A leucine flanked by acidic side chains marks the site studied here, a patch of strands and loops on the S1 motif domain of transcription elongation factor Spt6 from Emericella nidulans. The binder is a nanobody, numbered sequentially along its chain rather than by an antibody scheme. Nothing here was measured: all structures and binding effects are computational predictions.

Target sequence: GMVVPISIKSIRDDHIEGKLDCGVDALVGESEMTDRYDIPVRAIYSLHQTVPAKVMFLNRKTFTCNVSLR

Starting nanobody: QVQLQQSGGGLVQAGGSLRLSCAASGRTSGTFAMGWFRQAPGKEREFVGGINLVFGRTTYADSVRGRFTISRDDAKATVYLQMNSLKPEDTAVYYCATSKDGFFDGTGGNVDIWGQGTQVTVSS

Predicted structure:
């Protein structure tokens, strides 16, 4: 559950891709993008934006994690 | 809903090789990992290996590392498990699995969809 900054690298319909400062790749699943169901995701976030993200799971072997932006 | 079709199991002698396939069809949006678990008679289902479909990274259980390799063919929406240097202890029913989390937690608790299973039997 640690909160860390991530840089948004890609915004897709079903996920967001980001990167932590240490280089770990971050995945935001569709249900973890926002608490705002009334606004399109692309209206909330922009490429290269830095946002706080809660780490849900970190895979140290692959340098990837799942994070939440909610 | 995602549907999974497995193929490629069978009987092989120790030291041999098999390749398992898992083809995904239906609504694949939101599926971020695919992989395999296995269950030998009288044992709990255990993680074998998986691939993060977003970043392309693979993870393997220690017992199969160096012998099993996961690959994919995105055009066919298919993931493969190449099993080399097979041992009798690899005998099990192998289940393809998907996850919405980009990873598997090792227990199968975050599996979204399970495949039907395929028997792999390795004779000594």
């Amino acid at each position: 559950g640690m909160v860390v900054p991530i840089s948004i690298k890609s915004i897709r319909d079903d996920h967001i891709e980001g990167k932590l400062d240490c280089g770990v790749d971050a995945l935001v699943g569709e249900s973890e993008m926002t608490d705002r169901y009334d606004i399109p995701v692309r209206a909330i976030y922009s490429l290269h934006q830095t946002v706080p993200a809660k780490v849900m799971f970190l895979n140290r072997k692959t340098f990837t994690c799942n994070v939440s932006l909610r | 809903q995602v549907q999974l079709q497995q193929s490629g199991g069978g009987l092989v002698q120790a030291g041999g090789s098999l390749r398992l396939s898992c083809a995904a069809s239906g609504r694949t949006s939101g599926t971020f990992a695919m992989g395999w678990f296995r269950q030998a008679p009288g044992k709990e289902r255990e993680f074998v290996g998986g691939i993060n479909l977003v970043f392309g990274r693979t993870t393997y259980a220690d017992s199969v590392r160096g012998r099993f390799t996961i690959s994919r063919d995105d055009a066919k929406a298919t993931v493969y498990l190449q099993m080399n240097s097979l041992k009798p202890e690899d005998t099990a029913v192998y289940y393809c699995a998907t996850s919405k989390d980009g990873f598997f937690d090792g227990t199968g608790g975050n599996v979204d969809i399970w495949g039907q299973g395929t028997q792999v039997t390795v004779s000594s």

That leucine is the target's L27, and its acidic neighbours include D14, E17, D25 and E30. The nanobody reaches this surface with all three of its binding loops, CDR1, CDR2 and CDR3. Each variant is built on the best design so far and compared with it.

## Positions 32 and 55

The first variant is F32L/F55Y. The binder's F32, in CDR1, rests against target D14, H15 and L27, while its F55, in CDR2, lies across target E17, D25, A26, L27 and T64. How would you rate the pair? Very harmful, by prediction, and it is dropped. No reliable binding pose emerges. Both rings that meet target L27 change at once, so neither can be blamed alone.

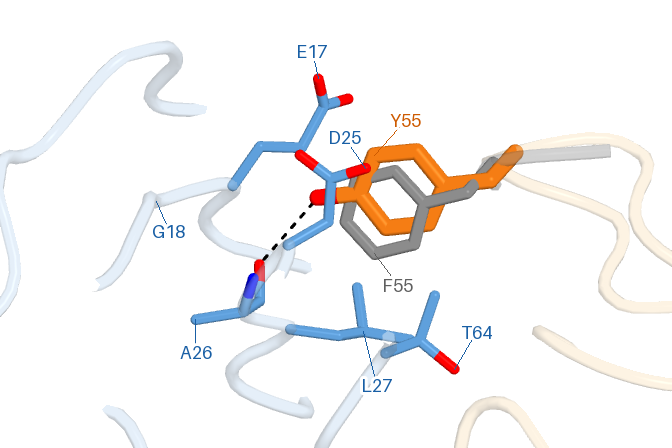
F55Y near target E17, D25, A26, L27 and T64, with the old side chain gray, the new one orange and target residues blue. Dashes in these pictures mark polar contacts in a single prediction; some don't hold up in repeat predictions, and the text doesn't count them.

## Positions 102 and 103

G102A/F103S alters CDR3, where the glycine only grazes target L27 and N66 and the phenylalanine leans on target F57 and N66. Does it loosen the binder's hold? Yes, the predicted hold is weaker, and the starting design stays.

A102 now presses on target L27 and hydrogen-bonds through its backbone to target N66, while S103 bonds to target N59. The contact with target F57 is gone, however, as is that between binder R57 and target T64. The new contacts may not repay the lost ring packing, though the two mutations are not separated.

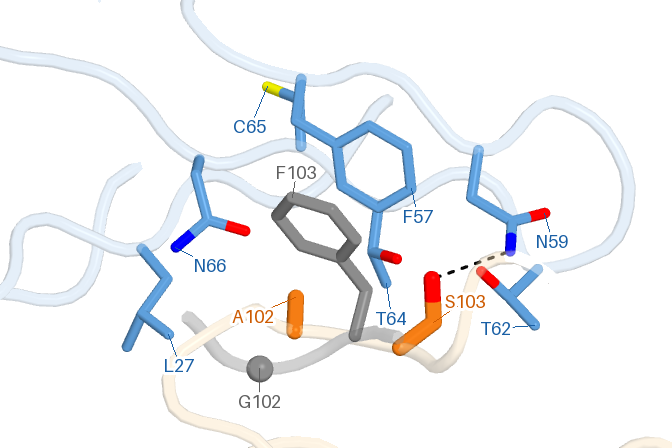
G102A/F103S with target L27, F57, N59 and N66.

## Position 55

F55Y alone adds a hydroxyl to the ring that covers target E17, D25, A26, L27 and T64. Does it reduce binding? Yes, predicted binding falls, and the phenylalanine stays. The nanobody adopts a different pose, with Y55 hydrogen-bonding to target R36 and touching target I44. The shift suggests that the original spot accommodates the hydroxyl poorly.

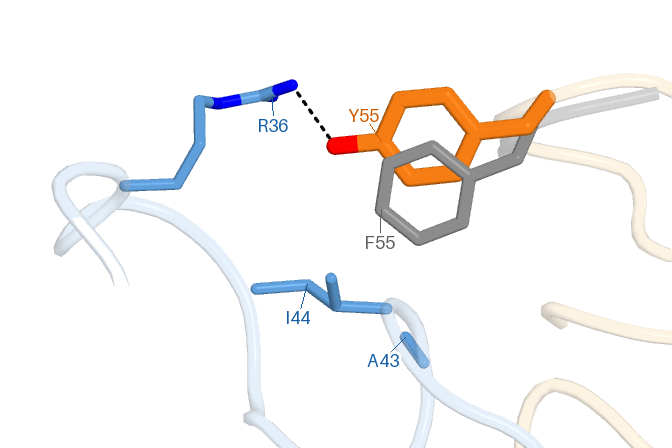
F55Y with target R36, A43 and I44, the old binder laid onto the new pose.

## Positions 30 and 100

In G30S/K100H, the CDR1 glycine being replaced makes a backbone hydrogen bond to target D14, and the CDR3 lysine has no steady target contact. Is the change helpful, harmful or neutral? Helpful, most likely: predicted binding improves, and this becomes the best design so far.

S30 keeps the backbone bond and adds a hydrogen bond to target E30, although binder S29 loses its bond to target D14. H100 makes no steady contact either. A hydroxyl suits an acidic neighbour, but the gain can only be assigned to the pair.

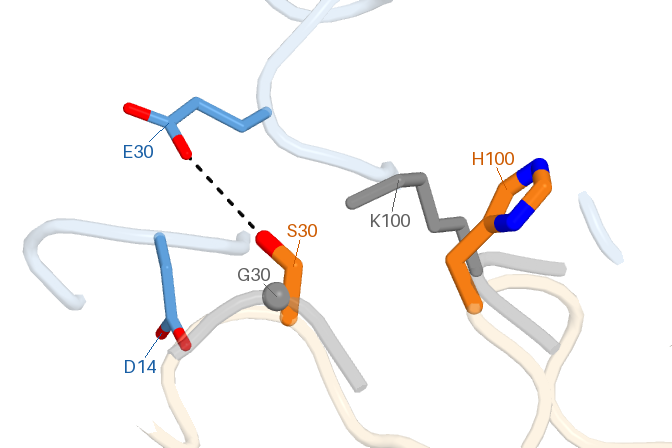
G30S/K100H with target D14 and E30.

## Positions 58 and 103

T58L/F103I replaces a CDR2 threonine that just brushes target T62, along with the CDR3 ring against target F57 and N66. Is the hold any weaker? Yes, it is predicted to be far weaker, with no dependable pose, and the variant is set aside. A branched isoleucine may be a poor substitute for a flat ring, but T58L could also be responsible.

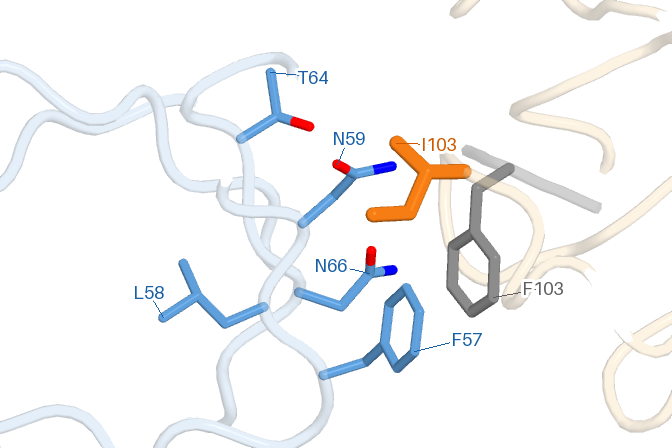
F103I with target F57, N59, T64 and N66.

## Positions 55 and 57

F55Y/R57F changes the CDR2 ring over target L27 and a nearby arginine. The binder's R57 forms a salt bridge with target D25, hydrogen-bonds to the backbone of target T62 and F63, and lies against target T62 and T64. Does binding suffer? Yes, severely in the prediction, which settles on no clear pose, and neither mutation is kept. Phenylalanine can supply neither the charge nor the hydrogen bonds of arginine. Since F55Y already hurts on its own, the arginine's share is uncertain.

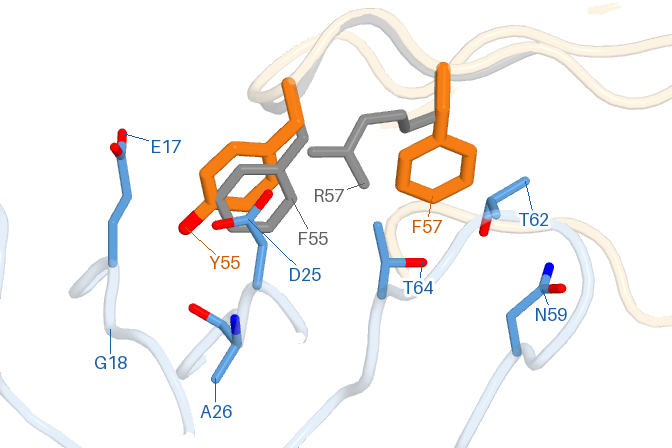
F55Y/R57F with target E17, D25, A26, T62 and T64, the variant laid onto the earlier design's pose.

## Positions 30 and 101

S30G/D101G removes two side chains. The binder's S30 bonds to target D14 through its backbone and also to target E30, while D101 in CDR3 makes a backbone hydrogen bond to target N66. How would you judge this change? Harmful, by prediction, so it is discarded. Both backbone bonds survive, but the bond to target E30 disappears. That loss could matter, as could the flexibility of two extra glycines.

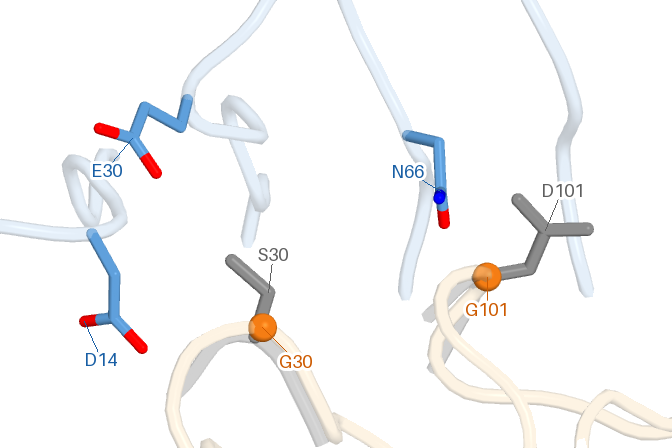
S30G/D101G with target D14, E30 and N66.

## Position 108

G108D puts an acid at a CDR3 position with no steady target contact. Does that weaken the hold? Yes, the computed hold is reduced, and the glycine stays. D108 makes no steady contact either, and a like-charge approach between binder R65 and target K61 even goes away. The contacts do not explain this result.

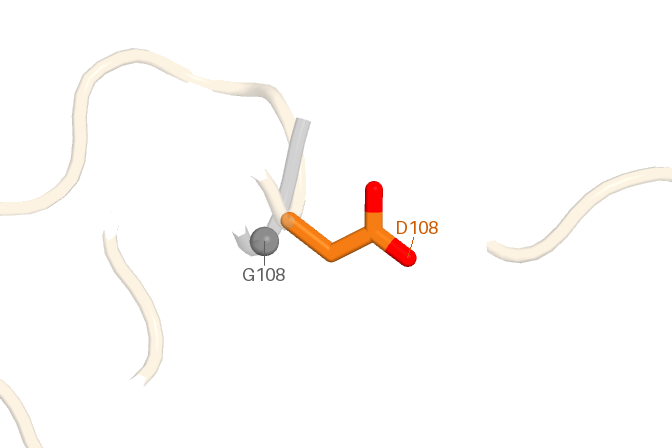
G108D, with no target residue close enough to be drawn.

## Position 101

D101L swaps an acid for a hydrophobic side chain at the CDR3 position whose backbone bonds to target N66. Does it reduce binding? No, predicted binding increases, and the leucine joins the best design so far. The backbone bond persists and no new contact appears, so the contacts leave the gain unexplained. Leucine may simply suit these surroundings better than aspartate or glycine.

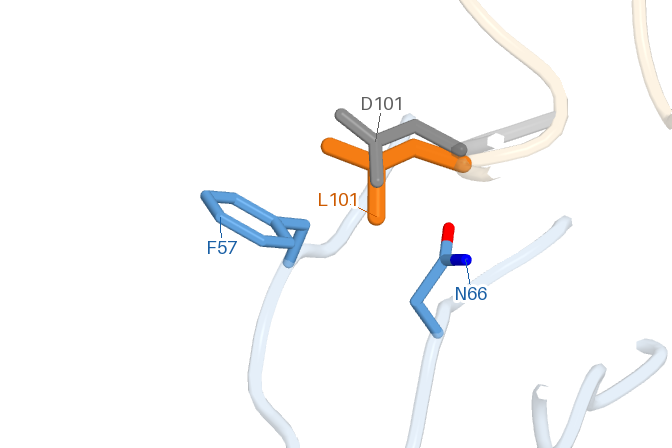
D101L with target F57 and N66.

## Position 32

F32R places a long, positively charged side chain where the CDR1 ring meets target D14, H15 and L27. What rating would you give it? Very harmful, according to the prediction, and F32 remains. No trustworthy pose is found. Although target D14 offers an opposite charge, the position probably needs a broad nonpolar face against the histidine and leucine.

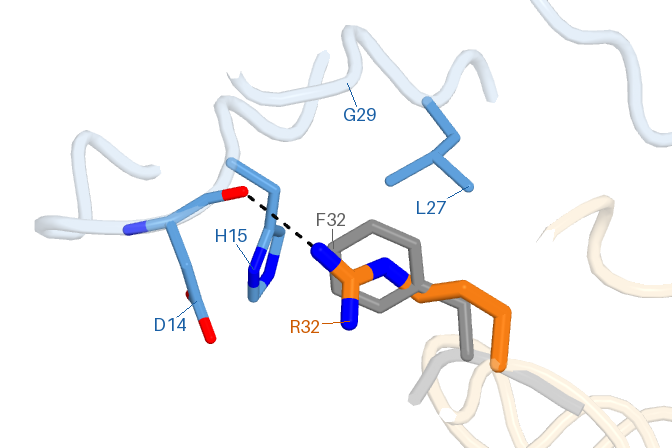
F32R with target D14, H15, L27 and G29.

## Position 55

F55S shrinks the ring spanning target E17, D25, A26, L27 and T64 to a small polar group. Does the binder lose some of its hold? Yes, a great deal in the prediction, and the mutation is dropped. The variant has no convincing pose, plausibly because serine is too short to cover the surface that phenylalanine buries.

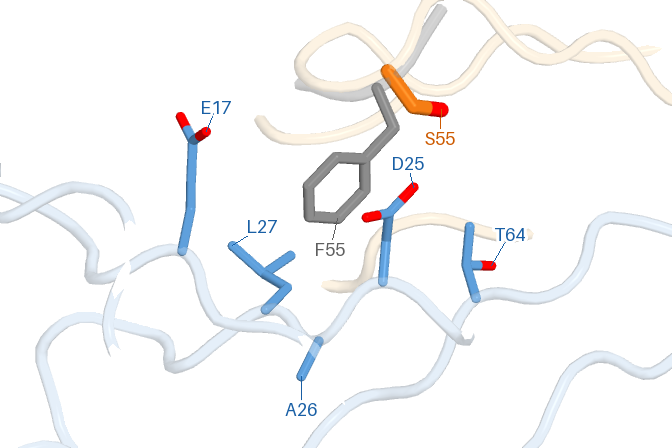
F55S with target E17, D25, A26, L27 and T64, the variant laid onto the earlier design's pose.

## Position 29

S29D changes a CDR1 serine that now only skims target D14 and E30. Does it cost any binding? Yes, predicted binding drops sharply, and the serine stays.

D29 sits against target D14 and brings its negative charge close to target E30. Binder S30 loses its hydrogen bond to target E30, and binder R57 loses its bond to the backbone of target F63. Charge repulsion is the likely cause, a reminder that a lightly used position can still be sensitive.

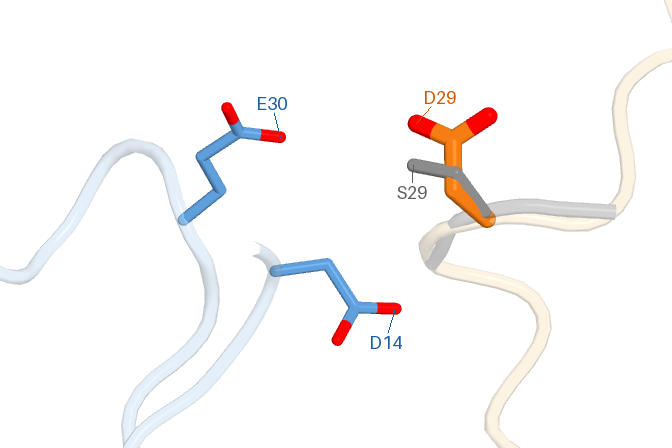
S29D with target D14 and E30.

## Position 55

F55Y now goes into the design carrying G30S/K100H/D101L, where the ring still covers target E17, D25, A26, L27 and T64. How does it rate in this setting? Very harmful, the prediction says, and it is not kept.

This time the tyrosine stays at the site and hydrogen-bonds to the backbone of target G18 and A26, but it loses contact with target L27. The bonds from binder R57 to target F63 and from binder L101 to target N66 also vanish. Making room for the hydroxyl seems to disturb more than its new bonds are worth.

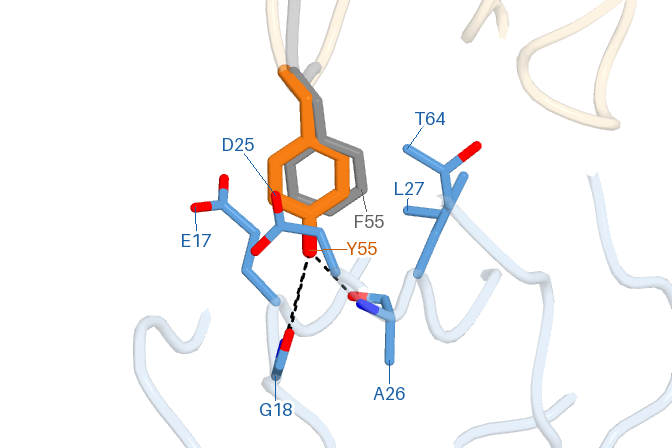
F55Y with target E17, G18, D25, A26, L27 and T64.

## Position 52

N52H replaces a CDR2 asparagine that has no steady contact with the target. Is the hold reduced? No, the predicted hold becomes firmer, and this is now the best design so far. H52 settles against target T64, which binder F55 and R57 also touch. The larger, flat side chain probably fills spare room beside those existing contacts.

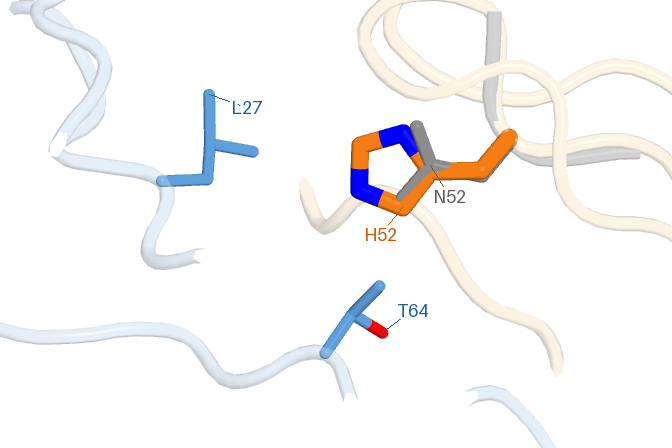
N52H with target L27 and T64.

## Position 30

S30G alone restores the original CDR1 glycine. In the current design, the serine's only bond to the target runs from its backbone to D14. Does the mutation reduce binding? No, predicted binding holds at about the same level, and without a gain the serine stays. Glycine makes the same backbone bond, though binder S29 loses contact with target D14. The serine side chain appears to add little in this design.

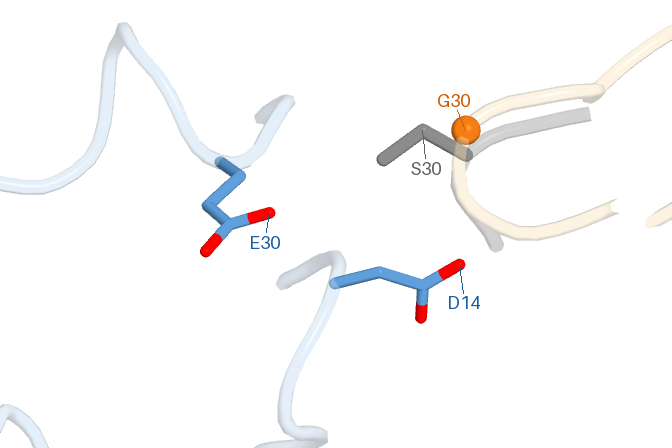
S30G with target D14 and E30.

## Position 55

F55M offers a flexible hydrophobic chain in place of the ring on target E17, D25, A26, L27 and T64. Would you expect benefit, harm or no effect? The prediction is severe harm, so F55 stays. Methionine keeps the other contacts but no longer reaches target E17. Taken with tyrosine and serine, this suggests that the spot needs a flat, nonpolar ring and that hydrophobicity alone is not enough.

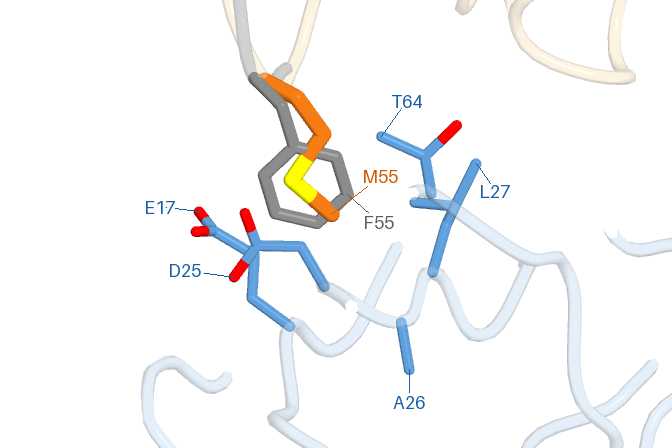
F55M with target E17, D25, A26, L27 and T64.

## Position 30

S30T adds a methyl group to the CDR1 residue whose backbone bonds to target D14. Does the hold slacken? Yes, it is predicted to weaken, and the serine is retained. T30 has no steady target contact, and binder F32 also loses touch with target D14. Since glycine and serine both keep the backbone bond, threonine's branching probably nudges the loop out of position.

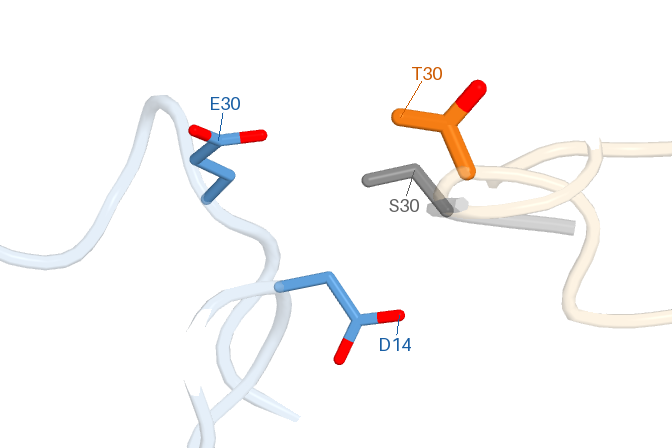
S30T with target D14 and E30.

## The resulting design

The best design overall carries G30S/N52H/K100H/D101L. It is predicted to bind far better than the starting nanobody, and its interface is modelled with confidence.

Final nanobody: QVQLQQSGGGLVQAGGSLRLSCAASGRTSSTFAMGWFRQAPGKEREFVGGIHLVFGRTTYADSVRGRFTISRDDAKATVYLQMNSLKPEDTAVYYCATSHLGFFDGTGGNVDIWGQGTQVTVSS

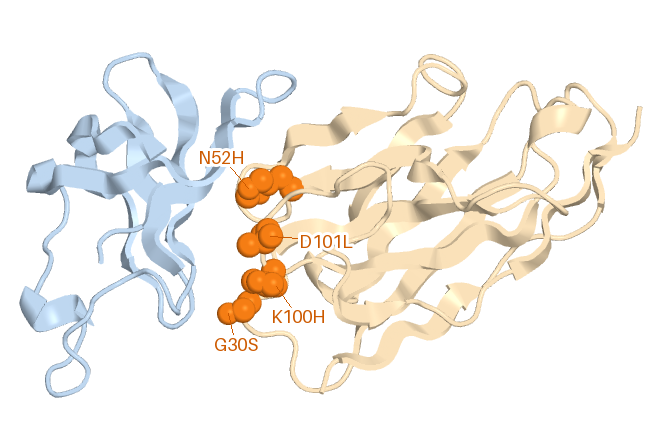
The whole final complex, with the target pale blue, the binder pale orange and the side chains that differ from the start as orange spheres.

The predictions favor two binder phenylalanines around target L27: F32, which also meets target D14 and H15, and F55, which extends across target E17, D25, A26 and T64. Beside them, binder V54 touches target H15 and E17, and a histidine at 52 adds packing against target T64. They also favor keeping binder R57 for its salt bridge to target D25 and binder F103 against target F57, although those two are only ever changed alongside other mutations.

Backbone hydrogen bonds hold the edges of the modelled interface. The one to target D14 is best served by a small, unbranched residue at binder position 30, and the one to target N66 comes from position 101, where leucine is preferred to aspartate. The predictions argue against an acid at binder position 29 or 108, arginine at 32, threonine at 30, and tyrosine, serine or methionine at 55.